User: What should a binder place opposite a lysine that sits on an otherwise greasy helix? That lysine belongs to a lysozyme from Enterobacterales, and the binder is a 65-residue minibinder.
Target sequence: MPKLPAPLRKKLIALVLAGAGTFTIATHYTGYWEGKENTTYIDPTGTPTICHGHTGPDVKPGMTKTDEECLALLEKDMKWAFAAIDRYVQVPLTRGQTVALASWIFWAGETNFRNSTLLRLINAGQMPASCKQYIRWIYSKGVKLPGLEARRSADEWLCRYDLPKV
Starting binder sequence: MARRLRITRREFIEAMRPAIGPLSARQVEALADLFEEIKDVPGVELDLSDPALRRNFRRYLRRYL

Predicted complex (target, then binder):
């Protein structure tokens, strides 16, 4: 059974009641799972990582970013995820489907998205089947990560049930 | 000396108080919990003068009568 953790559910309810847009909700949903670290660290798979889980050739050992720089990175990466949705998704999505998908693209990258069974099922209009694809993405560089299981379960929940009803 | 210009928990709770009658203890607790989730969230503007914002929270509080 897909699960939405109670603390995360409360945050999503609060954001919905506050009138937050889908981009803002997706950003904070992603931040819940990624956390924030202002100085470069090595994740469990050996990948240099900074801020809200940002990785890439721009991340160097010993690098430090301010809170404002971390937020700018998160928003930039979320804008790229939303742009990928706009570019490749050919069907309407619910807000919950959009939040889950944007957060997954943020983690998986556009190349994985473009080539995914997830995208193919979305565009075929097979939404229940597409929602079940998230739980397949629980590995990073061959290492199964327990936090990814919980995150993918929450992605599936949002995909199937939309944002929490208020 | 730096000053903080954001709304307080008390201001948020008072903005949701109905024109007639008090908020219950359960309603106050629910508002406080929600406020803590969003008080410092970038991209969220808590405009206490916005009737739609107040109505959203007030409607939700019916669950805690």
């Amino acid at each position: 059974m897909p699960k939405l953790p109670a603390p995360l559910r409360k945050k999503l309810i609060a954001l919905v009641l506050a009138g937050a847009g889908t981009f803002t909700i997706a950003t904070h949903y992603t931040g819940y799972w990624e956390g924030k670290e202002n100085t470069t660290y090595i994740d469990p798979t050996g990948t240099p990582t900074i801020c809200h889980g940002h990785t890439g050739p721009d991340v160097k050992p010993g690098m430090t970013k301010t809170d404002e720089e971390c937020l700018a990175l998160l928003e930039k990466d979320m804008k790229w995820a939303f742009a990928a949705i706009d570019r490749y998704v050919q069907v309407p999505l619910t807000r919950g489907q959009t939040v889950a998908l944007a957060s997954w693209i943020f983690w998986a990258g556009e190349t994985n998205f473009r080539n995914s069974t997830l995208l193919r099922l979305i565009n075929a209009g097979q939404m229940p089947a597409s929602c079940k694809q998230y739980i397949r993405w629980i590995y990073s560089k061959g290492v199964k990560l327990p936090g990814l299981e919980a995150r993918r379960s929450a992605d599936e929940w949002l995909c199937r049930y939309d944002l929490p009803k208020v | 000396m730096a000053r903080r210009l954001r709304i307080t928990r008390r201001e948020f709770i008072e903005a949701m108080r109905p024109a007639i009658g008090p908020l219950s203890a359960r309603q106050v607790e629910a508002l406080a919990d929600l406020f803590e989730e969003i008080k410092d969230v970038p991209g969220v503007e808590l405009d206490l003068s916005d009737p739609a914002l107040r109505r959203n929270f007030r409607r939700y509080l019916r669950r805690y009568l």
The lysine is the target's Lys10. What surrounds it, and how does the starting binder meet it?

Advisor: Lys11 follows it, then a mostly greasy stretch from Ile13 to Ala18, with Gly19, Thr24, His28 and Leu71 nearby and Lys165 and Val166 at the chain's end. The binder's second helix supplies Asp33, which forms a salt bridge with Lys10, plus Leu34, Glu37 and Ile38. A loop adds Val41 and Pro42, and the third helix adds Leu53, Asn56, Phe57 and Tyr60. The structures and binding outcomes discussed here all come from a prediction model; none is a laboratory measurement.

User: Take R10E + D33E + L53I. Binder Arg10 has no steady target contact, Asp33 pairs with Lys10, and Leu53 packs against Ala18. After these mutations, is the binder predicted to bind the target more or less avidly?

Advisor: More avidly, it seems, by a plain predicted margin, so all three mutations enter the baseline. Glu33 keeps the salt bridge with Lys10, Ile53 lightly touches Leu17, Ala18 and Gly19, and Glu10 still meets nothing steadily. Glu37 loses a salt bridge with Lys11. The contacts don't clearly explain the gain, and the three mutations can't be credited separately.

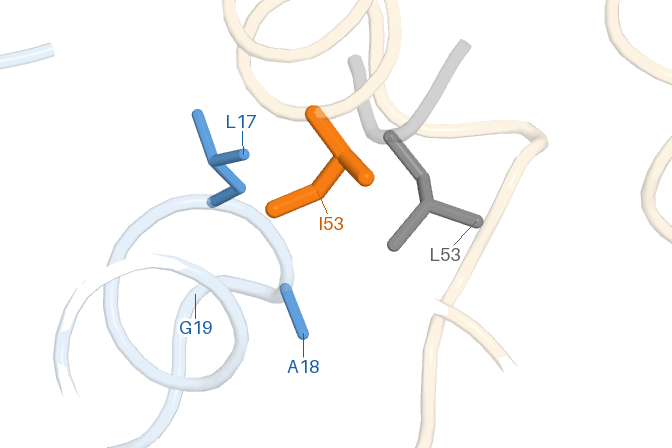
Close-up of L53I near target residues Leu17, Ala18 and Gly19, with the old side chain gray, the new one orange and the target's residues blue. Throughout, dashed lines are the polar contacts of just the one model drawn; the discussion ignores those that don't recur across predictions.

User: Next is E33Q + N56D. Glu33 holds the salt bridge with Lys10, while Asn56's side chain hydrogen-bonds to the backbone of target Leu17 and packs on Leu17 and Val166. If both were made, would predicted binding suffer?

Advisor: Yes, predicted binding would suffer, plainly though not drastically, and the baseline stays put. Gln33 still hydrogen-bonds to Lys10 and packs on it, but Asp56 only grazes Leu17 and Val166. Glu37 regains its salt bridge with Lys11, which doesn't rescue the candidate. A likely reason is that neutral glutamine gives up the charge attraction to lysine, though the pair leaves the blame shared.

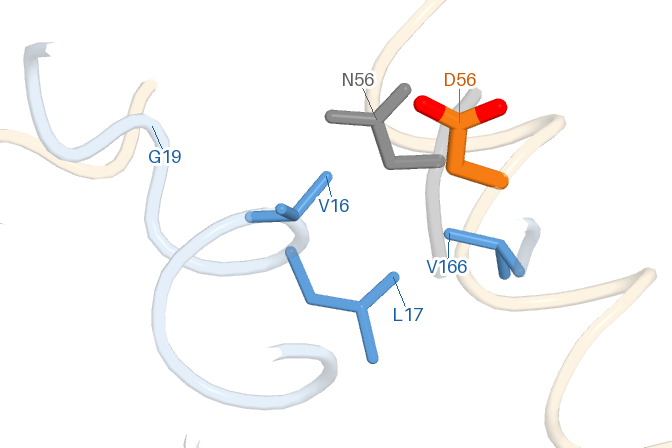
Close-up of N56D with target residues Val16, Leu17, Gly19 and Val166.

User: Classify the E33K + V41E + L46H candidate as affinity-enhancing, affinity-reducing or neutral, as predicted. Glu33 pairs with Lys10, Val41 packs on His28, and Leu46 packs on Ala18.

Advisor: Affinity-reducing, by a large predicted margin; the baseline is unchanged. The model finds no arrangement it can trust, so there are no new contacts to interpret. Lys33 would probably repel Lys10, like charge against like, but the other two mutations may contribute as well.

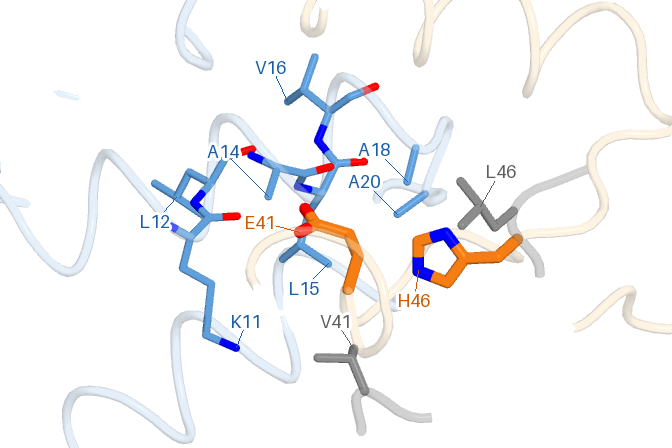
V41E and L46H laid onto the earlier design's pose, with target residues Lys11, Leu12, Ala14, Leu15, Val16, Ala18 and Ala20.

User: May I ask whether the E33K + I53A candidate is predicted to bind less or more avidly than the baseline? Glu33 has its salt bridge with Lys10, and Ile53 makes light contact with Leu17, Ala18 and Gly19.

Advisor: Less avidly, and the predicted drop is large, so neither mutation is kept. Again the modelled complex is too uncertain to read contacts from. The same clash of positive charges at Lys10 may be at work, but alanine is also much smaller than isoleucine, and this candidate can't separate the two.

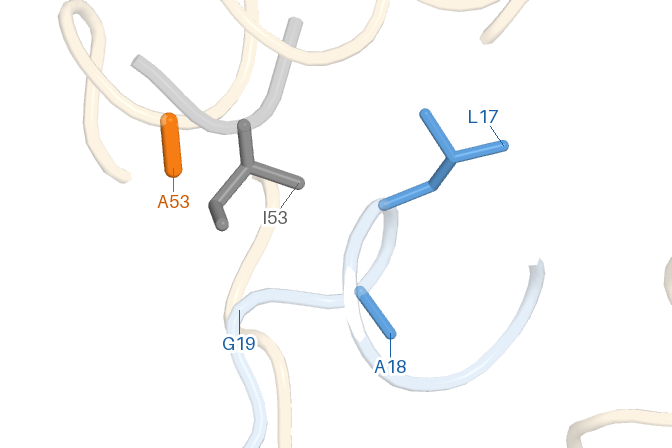
I53A laid onto the earlier design's pose, with target residues Leu17, Ala18 and Gly19.

User: Now E37D + G43Q + Y60M. Glu37 packs on Lys10 and Ala14, and its backbone hydrogen-bonds to Lys11. Gly43 lightly touches Thr24, and Tyr60 packs on Ile13 and Leu17. After these, is predicted binding more or less avid?

Advisor: Less avid, it seems, and by a wide predicted margin; the baseline stands. No reliable pose emerges for the new side chains. Losing the aromatic ring of Tyr60 from a greasy patch is one plausible cause, but three mutations arrive together and none can be singled out.

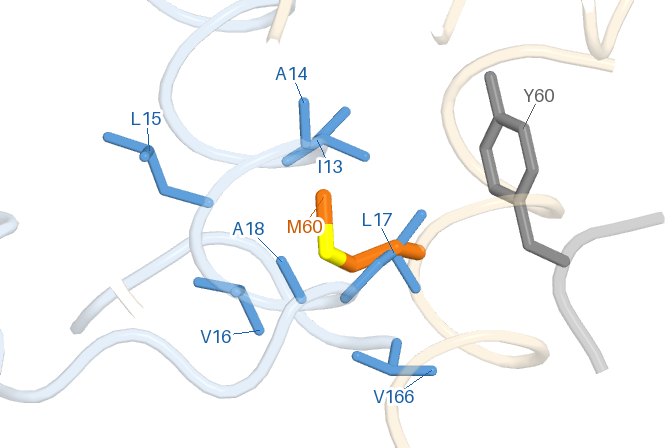
Y60M laid onto the earlier design's pose, with target residues Ile13, Ala14, Leu15, Val16, Leu17, Ala18 and Val166.

User: If M1S + E37W were made, would predicted binding suffer? Met1 lightly touches the target's Glu68, and Glu37 has the contacts with Lys10, Lys11 and Ala14 just described.

Advisor: Yes, it would suffer by a plain predicted margin, and the baseline remains. Ser1 has no steady contact. Trp37 packs on Pro7 and Lys10 but not on Ala14, and neighboring Leu34 also loses its packing on Ala14. Pro42 gains packing on His28. Tryptophan may simply be too bulky to sit close to Ala14, though M1S could share the cost.

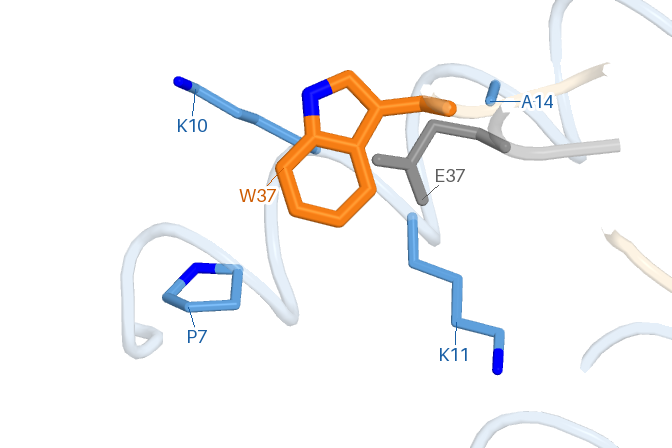
Close-up of E37W with target residues Pro7, Lys10, Lys11 and Ala14.

User: Classify F57M + R59M as predicted affinity-enhancing, affinity-reducing or neutral. Phe57 packs on Leu17 and Ala18, and Arg59 brushes Val166.

Advisor: Affinity-reducing, a plain predicted loss, so Phe57 and Arg59 stay in the baseline. Met57 makes only slight contact with Leu17 and none with Ala18, while Met59 touches Val166 about as lightly as arginine did. The weaker contact at position 57 suggests that methionine doesn't replace the broad aromatic ring, but the pair isn't separated.

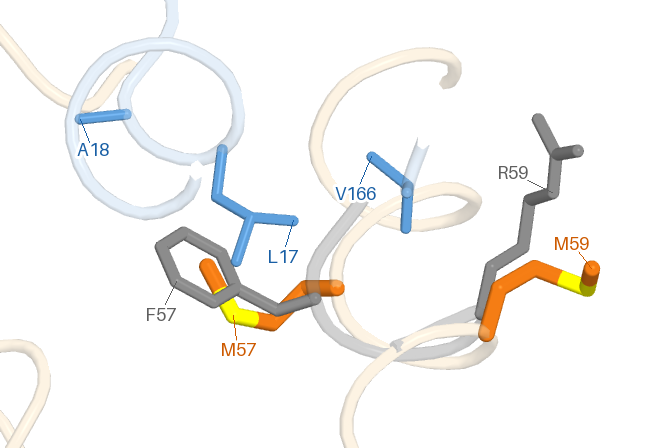
Close-up of F57M and R59M with target residues Leu17, Ala18 and Val166.

User: May I ask whether E37I alone is predicted to bind more or less avidly than the baseline? Glu37 still packs on Lys10 and Ala14, with its backbone hydrogen-bonded to Lys11.

Advisor: More avidly, by a plain predicted margin, and Ile37 joins the baseline. It packs on Lys10, Lys11 and Ala14, although the backbone hydrogen bond to Lys11 is gone. Val44 also gains packing on Leu15. A greasy side chain probably suits Ala14 and the carbon-rich parts of the lysines better than a charged one does here.

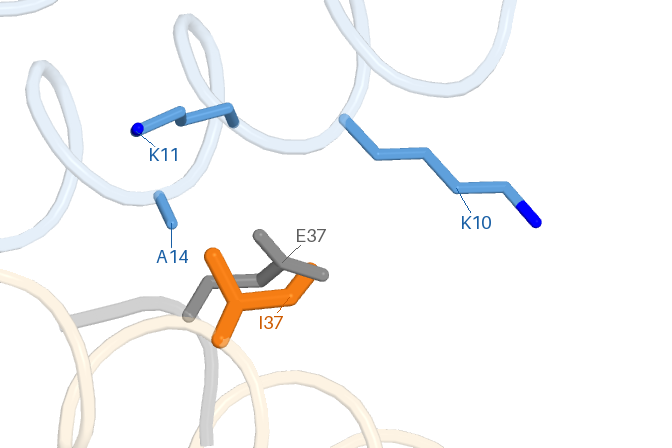
Close-up of E37I with target residues Lys10, Lys11 and Ala14.

User: On that baseline, consider E33R + N56H + F57V. Glu33 pairs with Lys10, Asn56's side chain hydrogen-bonds to the backbone of Val16 and Leu17 and packs on Leu17, and Phe57 packs on Leu17. Does the binder then bind more or less avidly, as predicted?

Advisor: Less avidly, it seems, with a large predicted loss; the baseline doesn't change. The model can't place the new side chains with confidence. Arg33 would bring positive charge to Lys10, a likely source of repulsion, but the changes at 56 and 57 may matter just as much.

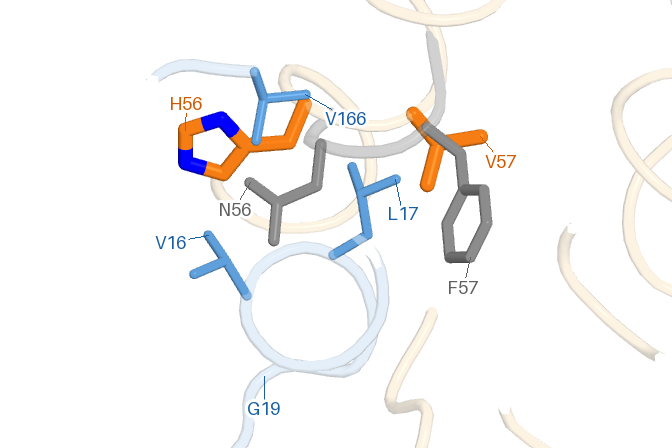
Close-up of N56H and F57V with target residues Val16, Leu17, Gly19 and Val166.

User: If N56A were made by itself, would predicted binding suffer? Asn56 has those same hydrogen bonds to the backbone of Val16 and Leu17, and its packing on Leu17.

Advisor: Yes, severely, according to the prediction, so Asn56 stays. Ala56 only skims Leu17 and Val166. Elsewhere Arg4 gains a salt bridge with Glu68 and Ile38 gains packing on Ala18, but Pro42's backbone loses its hydrogen bond to His28 and Val44 leaves Leu15. As this is a single mutation, the loss traces to position 56, probably because alanine has no polar side-chain group to make those hydrogen bonds.

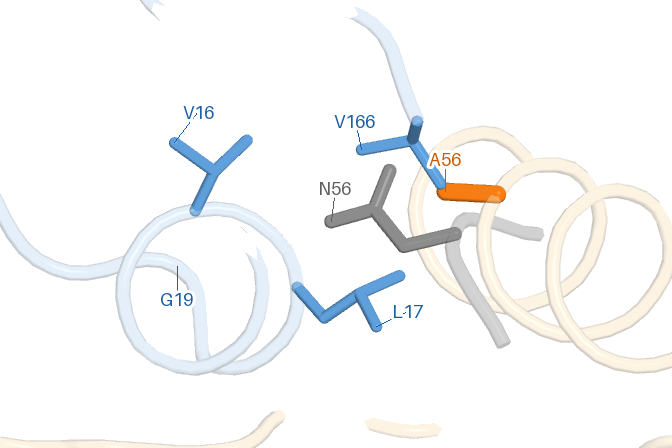
Close-up of N56A with target residues Val16, Leu17, Gly19 and Val166.

User: Classify E33D as predicted affinity-enhancing, affinity-reducing or neutral. It keeps the negative charge of Glu33, which has the salt bridge with Lys10.

Advisor: Affinity-reducing, by a plain predicted margin; Glu33 remains in the baseline. Asp33 has no steady target contact, and Val44 loses its packing on Leu15. Aspartate is shorter, so it may not reach Lys10 reliably in this context, even though it did so in the starting design.

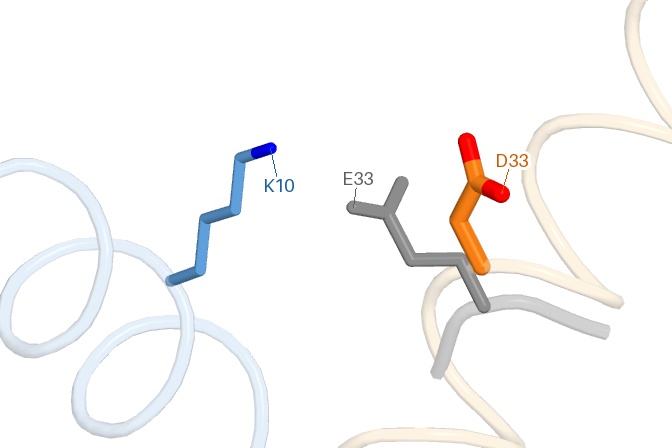
Close-up of E33D with target residue Lys10.

User: May I ask whether E33Q + V44A is predicted to bind less or more avidly than the baseline? Glu33 pairs with Lys10, and Val44 packs on Leu15.

Advisor: Less avidly, and the predicted loss is large, so both original residues stay. No dependable pose is available to show new contacts. Alanine offers less greasy surface than valine for Leu15, and glutamine lacks glutamate's charge; either or both could contribute.

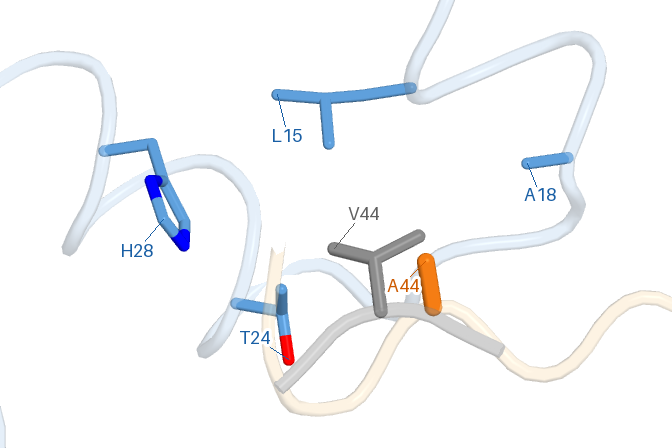
Close-up of V44A with target residues Leu15, Ala18, Thr24 and His28.

User: After I53M, with Ile53 lightly touching Leu17, Ala18 and Gly19, is predicted binding more or less avid?

Advisor: Less avid, it seems, and strongly so in the prediction; Ile53 is retained. Met53 lightly touches Leu17 and Ala18 but not Gly19. Asn56 loses its hydrogen bond to Leu17's backbone and its packing there, and Val44 loses Leu15. The longer, more flexible methionine may disturb the neighboring contacts.

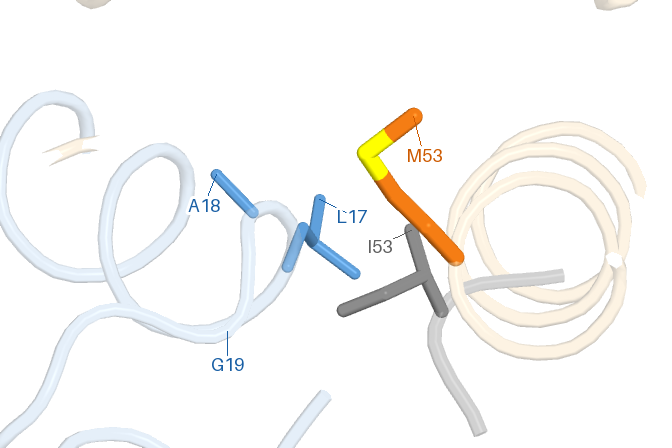
Close-up of I53M with target residues Leu17, Ala18 and Gly19.

User: If R63E were made, would predicted binding suffer? Arg63 makes light contact with the target's Lys165 and Val166.

Advisor: Yes, by a large predicted margin, so the baseline keeps Arg63. Glu63 has no steady target contact, and Val44 again loses Leu15. Charge alone would seem to favor glutamate beside Lys165, so these contacts don't really explain the size of the loss.

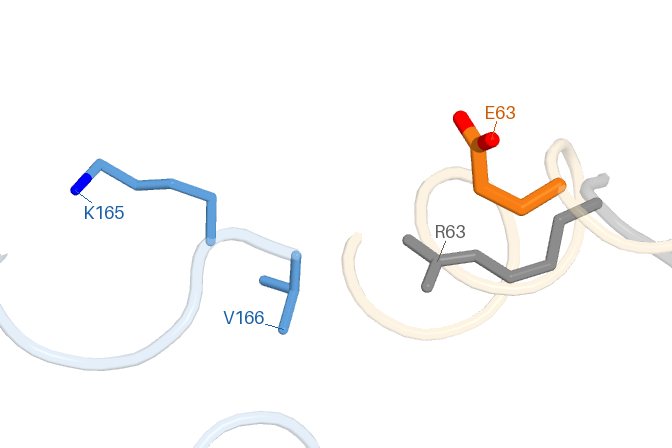
Close-up of R63E with target residues Lys165 and Val166.

User: Classify L34K + V41A + N56K as predicted affinity-enhancing, affinity-reducing or neutral. Leu34 packs on Ala14 and Leu17, Val41 packs on His28, and Asn56 has its hydrogen bonds to the backbone of Val16 and Leu17.

Advisor: Affinity-reducing, with a large predicted loss; none of the three is carried forward. The modelled pose is too doubtful to give new contacts. Lys34 would put a charge against greasy Ala14 and Leu17, a plausible problem, but the three effects can't be disentangled.

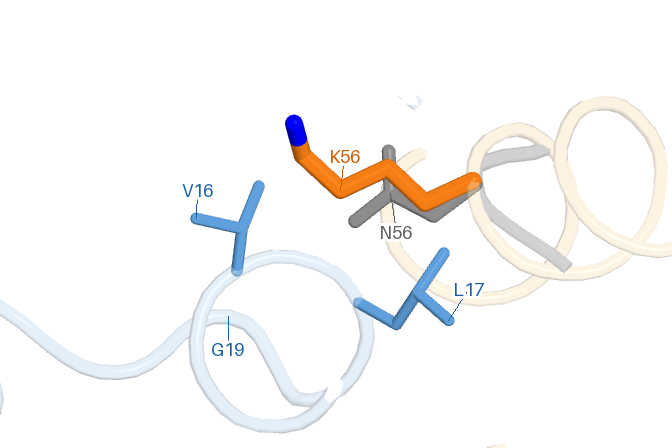
N56K laid onto the earlier design's pose, with target residues Val16, Leu17 and Gly19.

User: May I ask whether I53V is predicted to bind more or less avidly than the baseline? Ile53 has its light contacts with Leu17, Ala18 and Gly19.

Advisor: Less avidly, by a large predicted margin, and the baseline is unchanged. Val53 keeps only a light touch on Leu17. Valine is slightly smaller, which may explain the missing contacts with Ala18 and Gly19, though such a small change makes the size of the loss surprising.

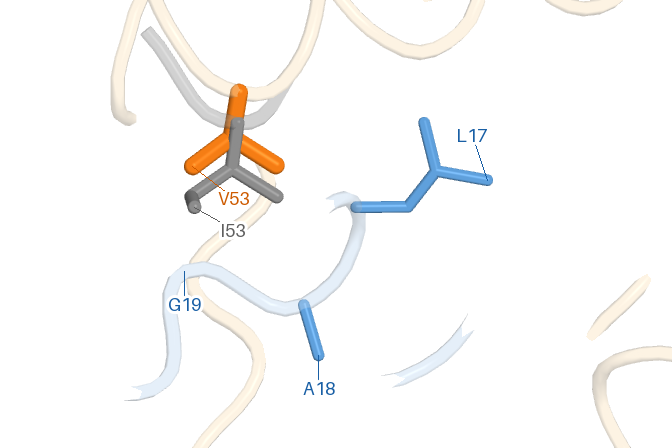
Close-up of I53V with target residues Leu17, Ala18 and Gly19.

User: Consider V41L + D47N. Val41 packs on His28, and Asp47 has no steady target contact. After both, does the binder bind more or less avidly, as predicted?

Advisor: More avidly, it seems, by a plain predicted margin, and both mutations join the baseline. Leu41 packs on Lys11 and Leu15 as well as His28. Glu33 adds packing on Lys10, while Leu46 loses Ala18. Asn47 still has no steady contact. The larger greasy side chain at 41 is a likely contributor, but D47N isn't tested apart from it.

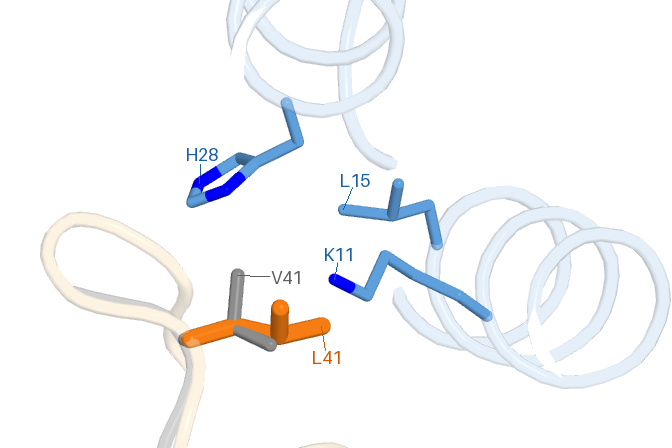
Close-up of V41L with target residues Lys11, Leu15 and His28.

User: With every candidate now considered, which design leads, and what does this target want from a binder?

Advisor: The last baseline leads, and it is predicted to bind far better than the start. It carries R10E, D33E, E37I, V41L, D47N and L53I.
Final binder sequence: MARRLRITREEFIEAMRPAIGPLSARQVEALAELFEIIKDLPGVELNLSDPAIRRNFRRYLRRYL

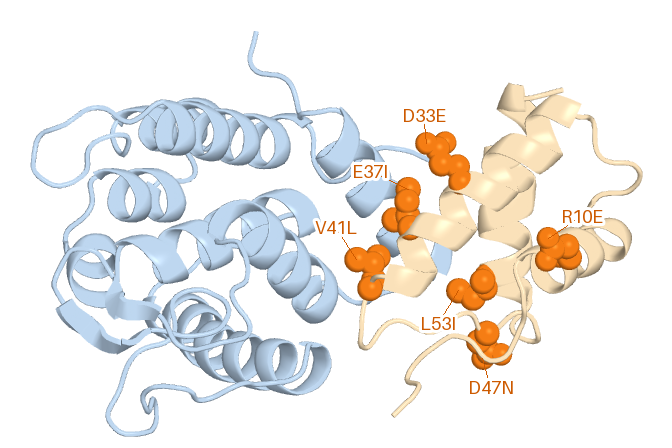
The whole final complex, with the target pale blue, the binder pale orange and the side chains that differ from the start shown as orange spheres.

User: Which positions carry that interface, and what should a designer avoid?

Advisor: The predictions favor one well-placed negative charge within a mostly greasy surface. At position 33, glutamate suits Lys10: aspartate alone is predicted to be weaker, and every candidate with glutamine, lysine or arginine there also loses, though always alongside other mutations. At 37, isoleucine is favored over glutamate, so acid near a lysine isn't always best; aspartate and tryptophan fare poorly only in combinations.

Asn56 needs its polar side chain to hydrogen-bond to the target's backbone at Leu17. Alanine alone costs a great deal, and aspartate, histidine and lysine appear only in losing combinations. Position 53 favors isoleucine, with methionine and valine each predicted to be much worse. Leucine at 41 covers Lys11, Leu15 and His28, although its benefit isn't separated from D47N.

Around these, Leu34, Ile38, Pro42, Val44, Phe57 and Tyr60 supply greasy or aromatic contact. Keeping them is sensible, but Ile38 and Pro42 are never varied, and the others change only alongside other mutations. Arg63 also looks worth keeping, for reasons the contacts leave open. Above all, the predictions advise against positive charge facing Lys10 and against trimming Asn56 or reshaping Ile53.